Antibody Fv design against a barstar domain-containing protein

The target is the barstar (barnase inhibitor) domain-containing protein of Azonexus hydrophilus: MADITVDVKKCQKTTDLLHHLGEALNFPDWYGANFDALFDCLCEASEPSCILLSGLANFATRQPQDFAILLEVLHAACAARAEAEAPLTILIDTPAANVAPWPDA

The starting Fv, with heavy (HC) and light (LC) chains each numbered sequentially: VH: EVQLQQSGAELVRPGSSVKISCKGSGYFFELRYINWVKQRPGQGLEWIGQIAVKDDETNYNGKFKGKATLTADKSSSTAYMQLSSLTSEDSAVYFCASSSIVFNWVFQFWGQGTSVTVSS VL: DIVLTQSPASLTVSLGQRATISCRASESVYDDGKNYLHWYQQKPGQPPKLLIYRGKYRHSGIPARFSGSGSRTDFTLTINPVEADDVATYYCQQGRSTPTTFGGGTKLEIK

Folding the sequences together gives this model.
Amino acid sequence: MADITVDVKKCQKTTDLLHHLGEALNFPDWYGANFDALFDCLCEASEPSCILLSGLANFATRQPQDFAILLEVLHAACAARAEAEAPLTILIDTPAANVAPWPDA
Amino acid sequence: EVQLQQSGAELVRPGSSVKISCKGSGYFFELRYINWVKQRPGQGLEWIGQIAVKDDETNYNGKFKGKATLTADKSSSTAYMQLSSLTSEDSAVYFCASSSIVFNWVFQFWGQGTSVTVSS
Amino acid sequence: DIVLTQSPASLTVSLGQRATISCRASESVYDDGKNYLHWYQQKPGQPPKLLIYRGKYRHSGIPARFSGSGSRTDFTLTINPVEADDVATYYCQQGRSTPTTFGGGTKLEIK
């Protein structure tokens, strides 16, 4: 179902996760591996995509506040592109009940 | 989903004080800024101030310094605004509105509003 | 303080038509690649509801018939097509400078 799967199980620090996302999703050179840049790059993508982020459990455990921020950014980017020519769907495989509901898509 | 529930309408006398609550539900309350906005009848919107729930840092519109005092209680997920030395100019609907640390000044969720009527 | 001037103050359109609401800032709201201008809808007796943030991004649940455009000092909210549920007052807000400020509002009516 996912067009792209990004395995993040080895990303324990926030900076590791943000760099890995930029590499896996082929973000432009100006991407500075921060949450604002992540939002901008996700919103500027020109083609539809369905992305699975797998293995988030370690990150969610080690970085619970940054995991919550990540989910907010991902949700905001998907919402900003909803009903657009290039919609974005992001799936995660980690329960977020104490932090956020699971994305529907 | 984040929801903000405000305390009920207040009918108060001039010179008194009132304290309005804004109770949040949902997961990210500690990562929120809680903003307060005034709307007089038939008028536009005026920002009063903001409190960062995580560390209780406040930022006030200079027009409301000395009028409004913002506090928050993380354990009860509730923000408060106290208005002091009330006059008829303070009669308005007061909204709380939340923004996230990432999207500051973007008021994503709003309380239902609390009407304050100052009657002489 | 940055003053936001909305025009028109009141707008009457037919169902299915396009509504265009302007917001002009007294100073640029652009910083670091972003325009810090946001749009809200408010119906009588209700709180404002976020529509568009940072000039162009739709908030969660906002249908595509709402769009935002513009940059720096001149911004536009477009509603196309207008539906009956869109009768409301619309406000712009800048988040570039403290204190954050709102425009005076534009009341949309349907003939």

All structures and binding outcomes here are computed predictions, not measurements.

1. In silico, the affinity of the HC Glu30→Tyr / HC Phe103→Asn / LC Ser60→Pro variant falls far below that of the starting Fv, which remains the working design. HC Phe103, in CDR-H3, originally packs against target Phe39 and Ala76, while the other two residues only graze the target. The variant cannot be placed reliably. Putting a small amide on that nonpolar patch is a plausible cause, though not an isolated one.

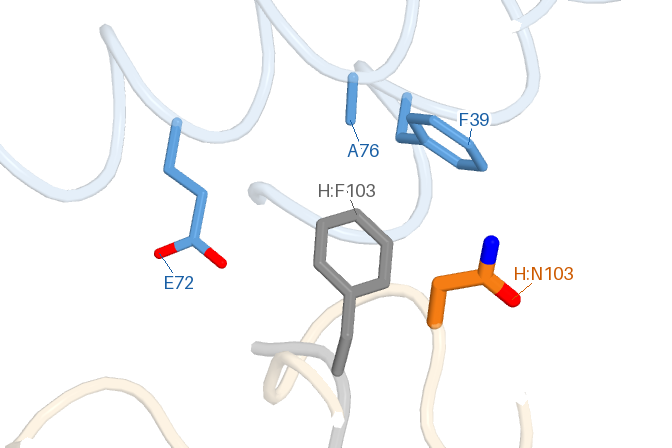
HC Phe103→Asn, with the old side chain gray, the new one orange, and target Phe39, Glu72 and Ala76 blue. Dashes in these pictures mark polar contacts in a single prediction; only those that persist from model to model count as bonds in the text.

2. HC Phe28→Val, compared with the working design, is predicted to reduce affinity sharply. The CDR-H1 ring rests on target Ala68, and with valine no dependable binding mode emerges. Valine may be too short to supply that packing.

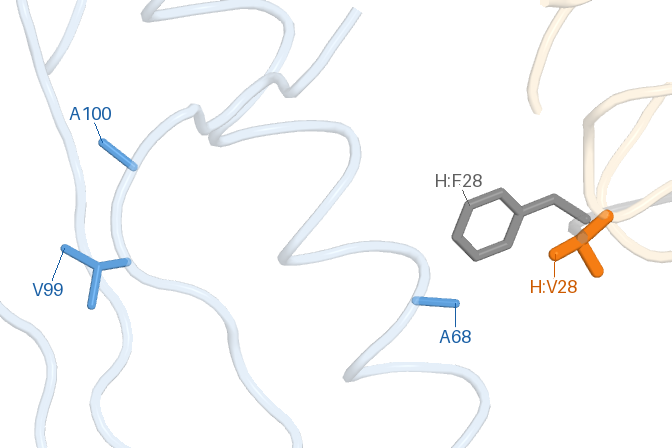
HC Phe28→Val with target Ala68, Val99 and Ala100.

3. As a result of HC Phe28→Tyr / HC Ser100→Gly / HC Trp105→Pro, predicted affinity drops steeply. The new geometry is uncertain, but glycine lacks the hydroxyl of HC Ser100, a hydrogen-bond partner of target Glu72. Tyrosine adds a polar group near target Ala68, and proline could distort CDR-H3 even though HC Trp105 makes no stable target contact.

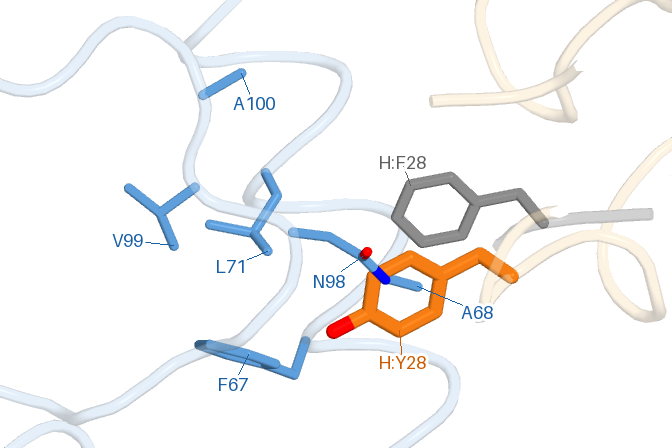
HC Phe28→Tyr with target Phe67, Ala68, Leu71 and Val99.

4. Per the model, HC Leu31→Met / HC Ser100→Tyr / LC Tyr57→Phe probably lowers affinity greatly. In the working design, HC Leu31 lies against target Gln65, HC Ser100 bonds to target Glu72, and LC Tyr57 covers target Phe39, Cys43 and Ala80. The variant has no trustworthy structure, so crowding by the bulky new tyrosine is only a guess.

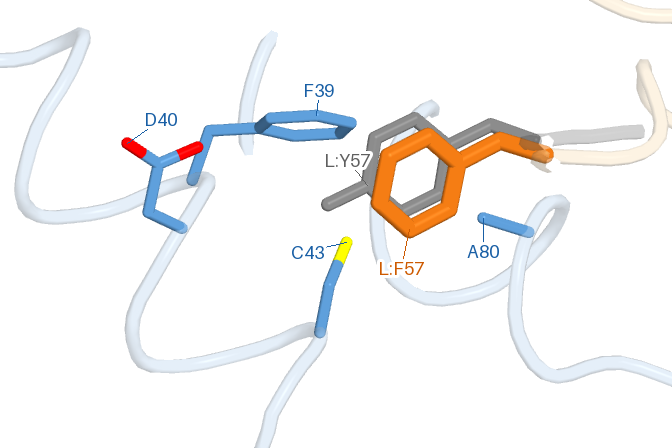
LC Tyr57→Phe, laid onto the earlier design's pose, with target Phe39, Asp40, Cys43 and Ala80.

5. On this prediction, HC Tyr27→Phe / HC Val102→Arg / LC Arg58→Phe would make binding much weaker. The original residues respectively pack against target Val99, pack against target Val73 and hydrogen-bond to the backbone of target Ala82. Their replacements' contacts are unresolved. A long, charged arginine seems ill suited to target Val73, and a phenyl ring cannot replace arginine's hydrogen bonding.

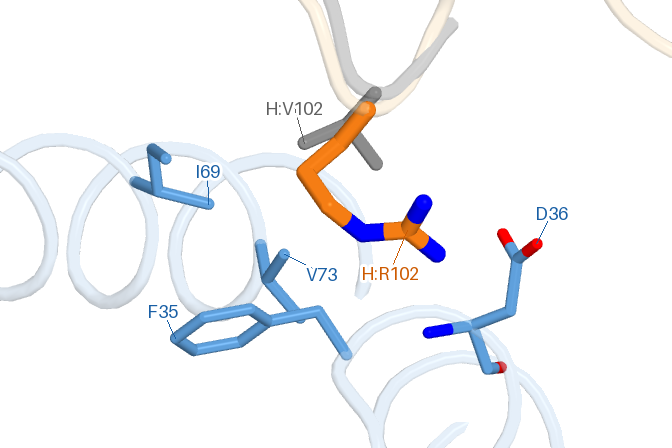
HC Val102→Arg with target Phe35, Asp36, Ile69 and Val73.

6. Once HC Arg32→Gln is introduced, the Fv is predicted to bind about as tightly as before, and the working design stays unchanged. Arginine only brushes target Glu72 and glutamine makes no lasting contact, suggesting that this charge contributes little.

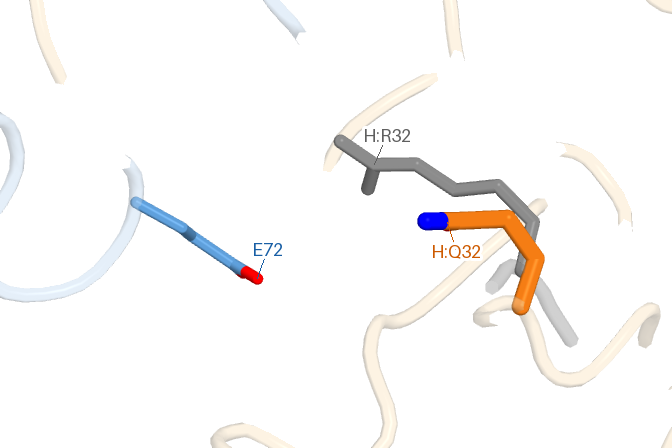
HC Arg32→Gln with target Glu72.

7. In silico, the affinity of the HC Tyr27→Val / HC Lys54→Asn / LC Tyr53→Leu variant declines relative to the working design. Beforehand, HC Tyr27 meets target Val99, HC Lys54 hydrogen-bonds to target Gln65, and the framework residue LC Tyr53 leans on target Phe39. The shorter replacements may fail to reach these partners, but the modelled complex is too uncertain to tell.

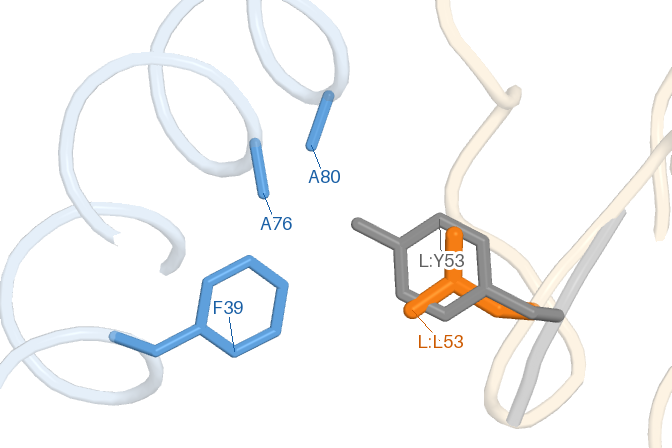
LC Tyr53→Leu with target Phe39, Ala76 and Ala80.

8. HC Arg32→Gln / HC Ile101→Arg / LC Lys34→Arg, compared with the working design, is predicted to enhance affinity, and all three mutations are carried forward. LC Arg34 keeps the lysine's salt bridge to target Asp40, perhaps with better geometry from its forked guanidinium group. HC position 101 has no steady contact before or after, though a positive charge may suit this acidic target. HC Gln32 gives up a faint contact with target Glu72 and is neutral alone, which points to the other two mutations without separating them.

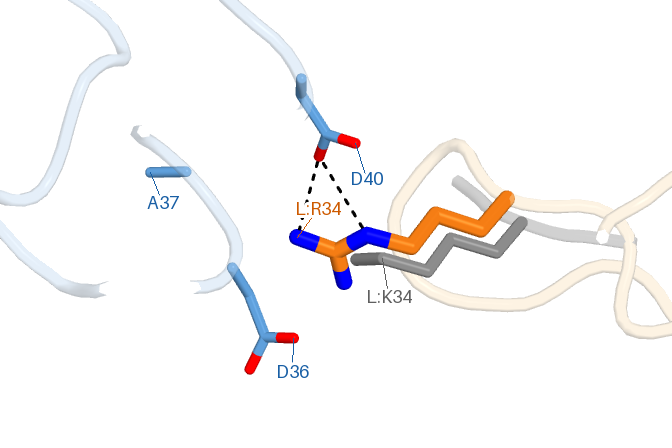
LC Lys34→Arg with target Asp36, Ala37 and Asp40.

9. With HC Phe28→Ile, predicted affinity roughly holds, and the mutation is not kept. Packing against target Ala68 fades to a light touch, while LC Ala64 gains packing against target Glu83. Isoleucine may fare better than valine because of its extra carbon, or because the updated working design is more tolerant.

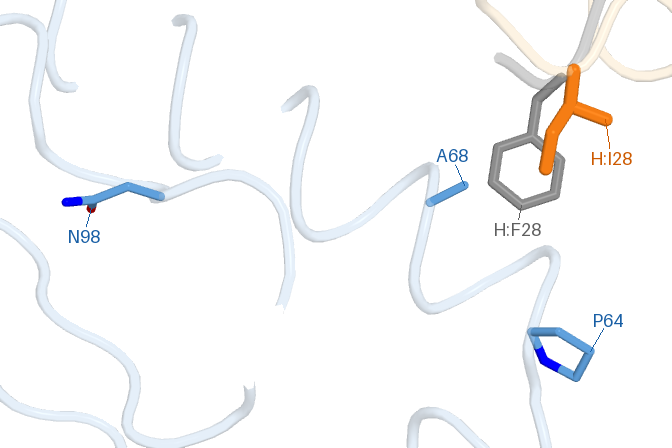
HC Phe28→Ile with target Pro64, Ala68 and Asn98.

10. Per the model, HC Phe28→Ser / HC Val102→Leu / LC Arg54→Asn probably cuts affinity severely. No reliable complex is obtained. Serine offers target Ala68 little nonpolar surface, leucine changes the shape presented to target Val73, and asparagine cannot maintain the salt bridge from LC Arg54 to target Asp36. Any of these could contribute.

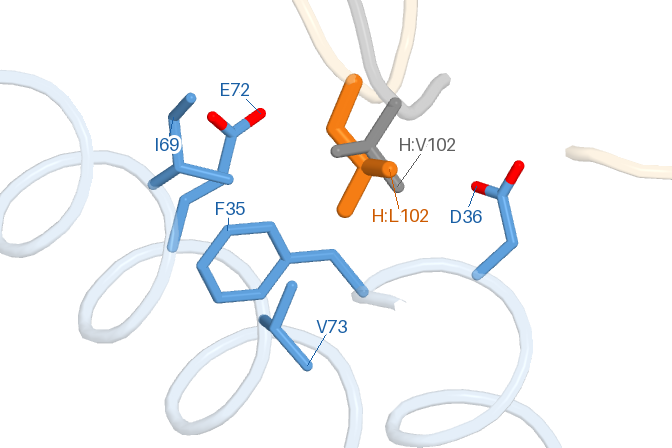
HC Val102→Leu with target Phe35, Ile69 and Val73.

11. On this prediction, HC Phe103→Ile would make binding far weaker. The ring spans target Phe39, Glu72 and Ala76, and without it the Fv finds no well-defined position. Since this mutation stands alone, hydrophobicity appears insufficient here: the site likely needs the reach and flat face of an aromatic ring.

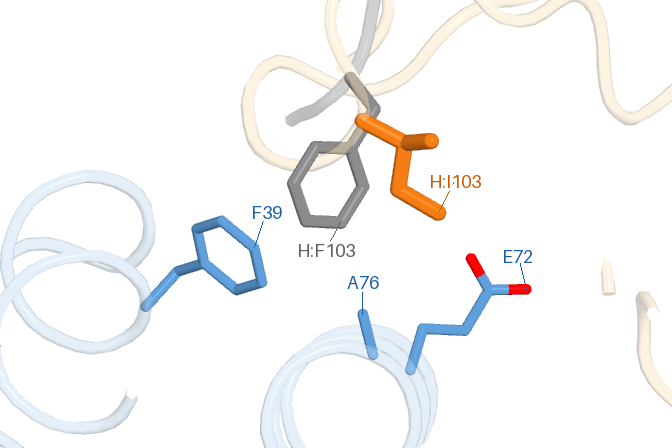
HC Phe103→Ile with target Phe39, Glu72 and Ala76.

12. Once HC Phe28→Leu / LC Arg34→Lys / LC Arg96→Lys is introduced, the Fv is expected to become a weaker binder. HC Leu28 still packs against target Ala68, LC Lys34 still pairs with target Asp40, and LC position 96 has no stable contact either way. The contacts do not explain the loss, although it fits a preference for arginine at LC position 34.

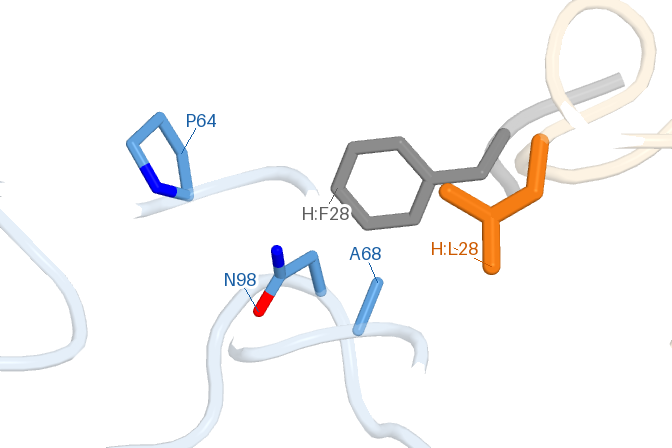
HC Phe28→Leu with target Pro64, Ala68 and Asn98.

13. In silico, the HC Phe28→Ile / HC Asp56→Gly / HC Asn104→Lys variant loses affinity relative to the working design. Isoleucine again only skims target Ala68, and the other two positions lack steady contacts before and after. Elsewhere, HC Arg101 gains packing against target Ile69 while HC Phe103 loses its packing against target Glu72. Because the isoleucine is tolerated alone, the other mutations may act indirectly, perhaps by shifting CDR-H3.

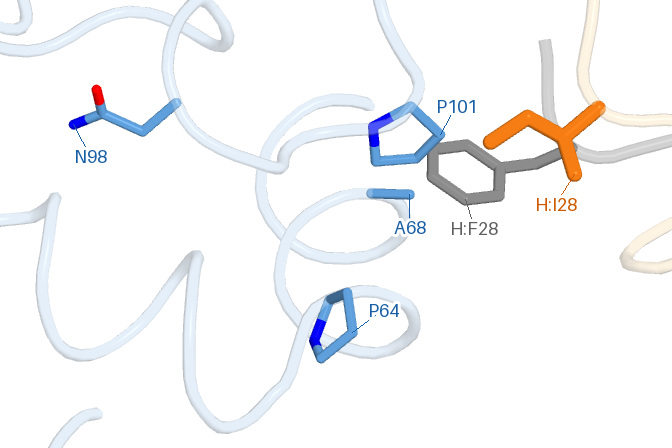
HC Phe28→Ile with target Pro64, Ala68, Asn98 and Pro101.

14. HC Tyr27→Met, compared with the working design, is predicted to raise affinity, and it is carried forward. Tyrosine packs against target Asn98 and Val99, whereas methionine has no persistent contact, and a hydrogen bond from HC Glu30 to target Gln65 also disappears. These losses do not account for the gain. A flexible side chain might let CDR-H1 settle more comfortably.

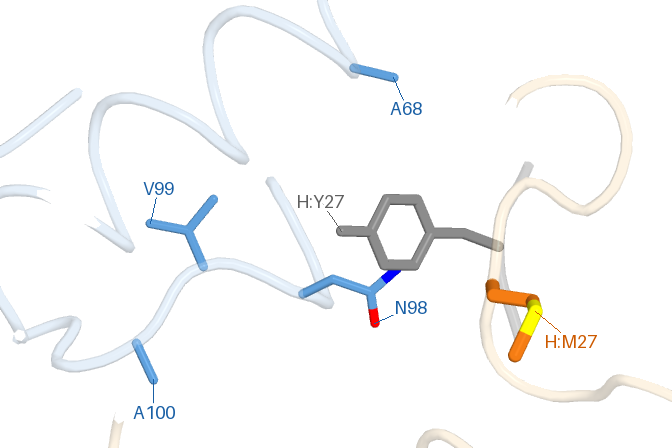
HC Tyr27→Met with target Ala68, Asn98, Val99 and Ala100.

15. As a result of HC Phe28→Asp / HC Gln32→Arg / HC Arg101→Ile, computed affinity decreases. Aspartate loses the ring's packing against target Gln65 and Ala68. HC Arg32 grazes target Glu72, and HC Ile101 grazes target Ile69 where arginine also brushes target Phe35. LC Arg54 gains a salt bridge to target Asp36, evidently without making up the difference. Lost packing and added negative charge near an acidic target are plausible causes, but the reversions may also matter.

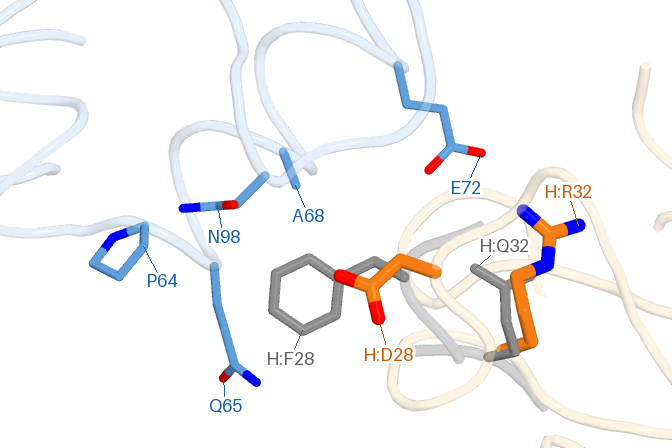
HC Phe28→Asp / HC Gln32→Arg with target Gln65, Ala68 and Glu72.

16. Per the model, HC Val102→Leu / HC Phe103→Leu / LC Ser60→Lys probably lowers affinity by a wide margin. The original CDR-H3 pair covers target Phe39, Glu72, Val73 and Ala76, while LC Ser60 sits at the fringe by target His75 and Ala79. The variant's placement is unreliable. Losing the ring may hurt as it does in variant 11, though the other mutations cannot be cleared.

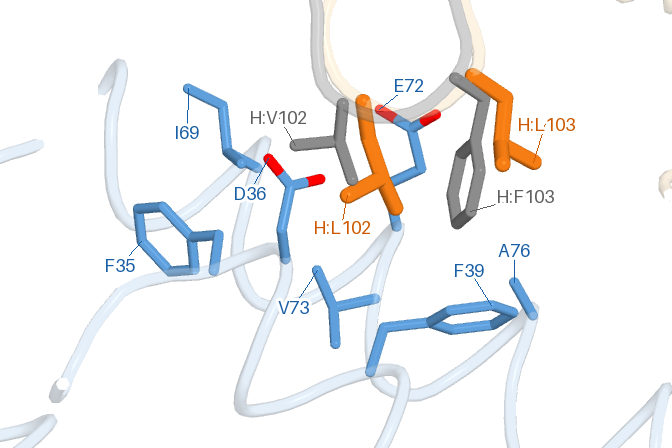
HC Val102→Leu / HC Phe103→Leu with target Phe39, Glu72, Val73 and Ala76.

17. On this prediction, HC Lys54→Thr / LC Tyr57→Met / LC Arg58→Thr would weaken binding greatly. LC Tyr57 packs against target Phe39, Cys43 and Ala80 and hydrogen-bonds to target Glu44, a double role that methionine is unlikely to fill. HC Lys54 bonds to target Gln65, while LC Arg58 now makes only glancing contacts around target Ala82. With no credible structure for the variant, the first two mutations are the likelier causes but remain unproven.

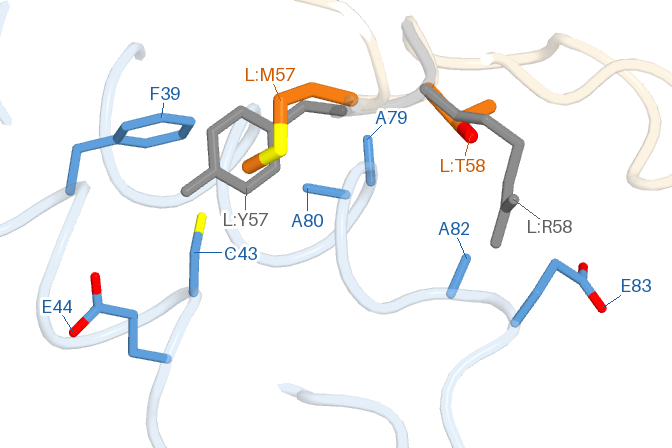
LC Tyr57→Met / LC Arg58→Thr with target Phe39, Cys43, Glu44, Ala80 and Ala82.

The best design overall is variant 14, which carries HC Tyr27→Met / HC Arg32→Gln / HC Ile101→Arg / LC Lys34→Arg. It is predicted to bind far better than the starting Fv, with moderate confidence in the modelled interface.

Its sequence is: VH: EVQLQQSGAELVRPGSSVKISCKGSGMFFELQYINWVKQRPGQGLEWIGQIAVKDDETNYNGKFKGKATLTADKSSSTAYMQLSSLTSEDSAVYFCASSSRVFNWVFQFWGQGTSVTVSS VL: DIVLTQSPASLTVSLGQRATISCRASESVYDDGRNYLHWYQQKPGQPPKLLIYRGKYRHSGIPARFSGSGSRTDFTLTINPVEADDVATYYCQQGRSTPTTFGGGTKLEIK

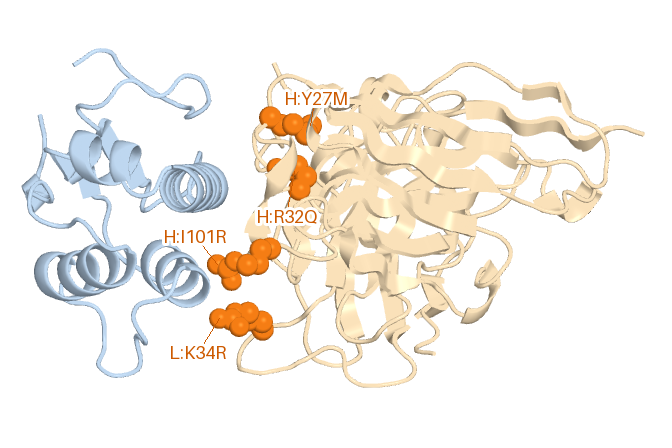
The final complex, with the target pale blue, the binder pale orange and side chains that differ from the start as orange spheres.

The predictions favor a binder that lays aromatic side chains on the helical surface around target Phe39, Ala76 and Ala80. HC Phe103 has the clearest support, since even isoleucine fails to replace it. LC Tyr53 and LC Tyr57 share that patch, and the compact HC Val102 fits target Val73, though these three are tested only in combination. HC position 28 appears to need a sizeable nonpolar residue against target Ala68: phenylalanine serves and isoleucine is tolerated.

Around this core, the favored design meets acidic and polar groups with positive charges and hydrogen-bond donors. LC Arg34 pairs with target Asp40, LC Lys56 with target Glu44, HC Ser100 and HC Gln108 with target Glu72, HC Lys54 with target Gln65, and the LC Ala64 backbone with target Glu83. Methionine is preferred to tyrosine at HC position 27 despite making no steady contact, while HC Arg101 and LC Arg34 are supported only as part of a set. The predictions argue against removing the ring at HC position 103 or shrinking HC Phe28 to valine and, less directly, against small polar residues at HC position 28, larger ones at HC positions 100 and 102, and replacing LC Tyr53 or LC Tyr57.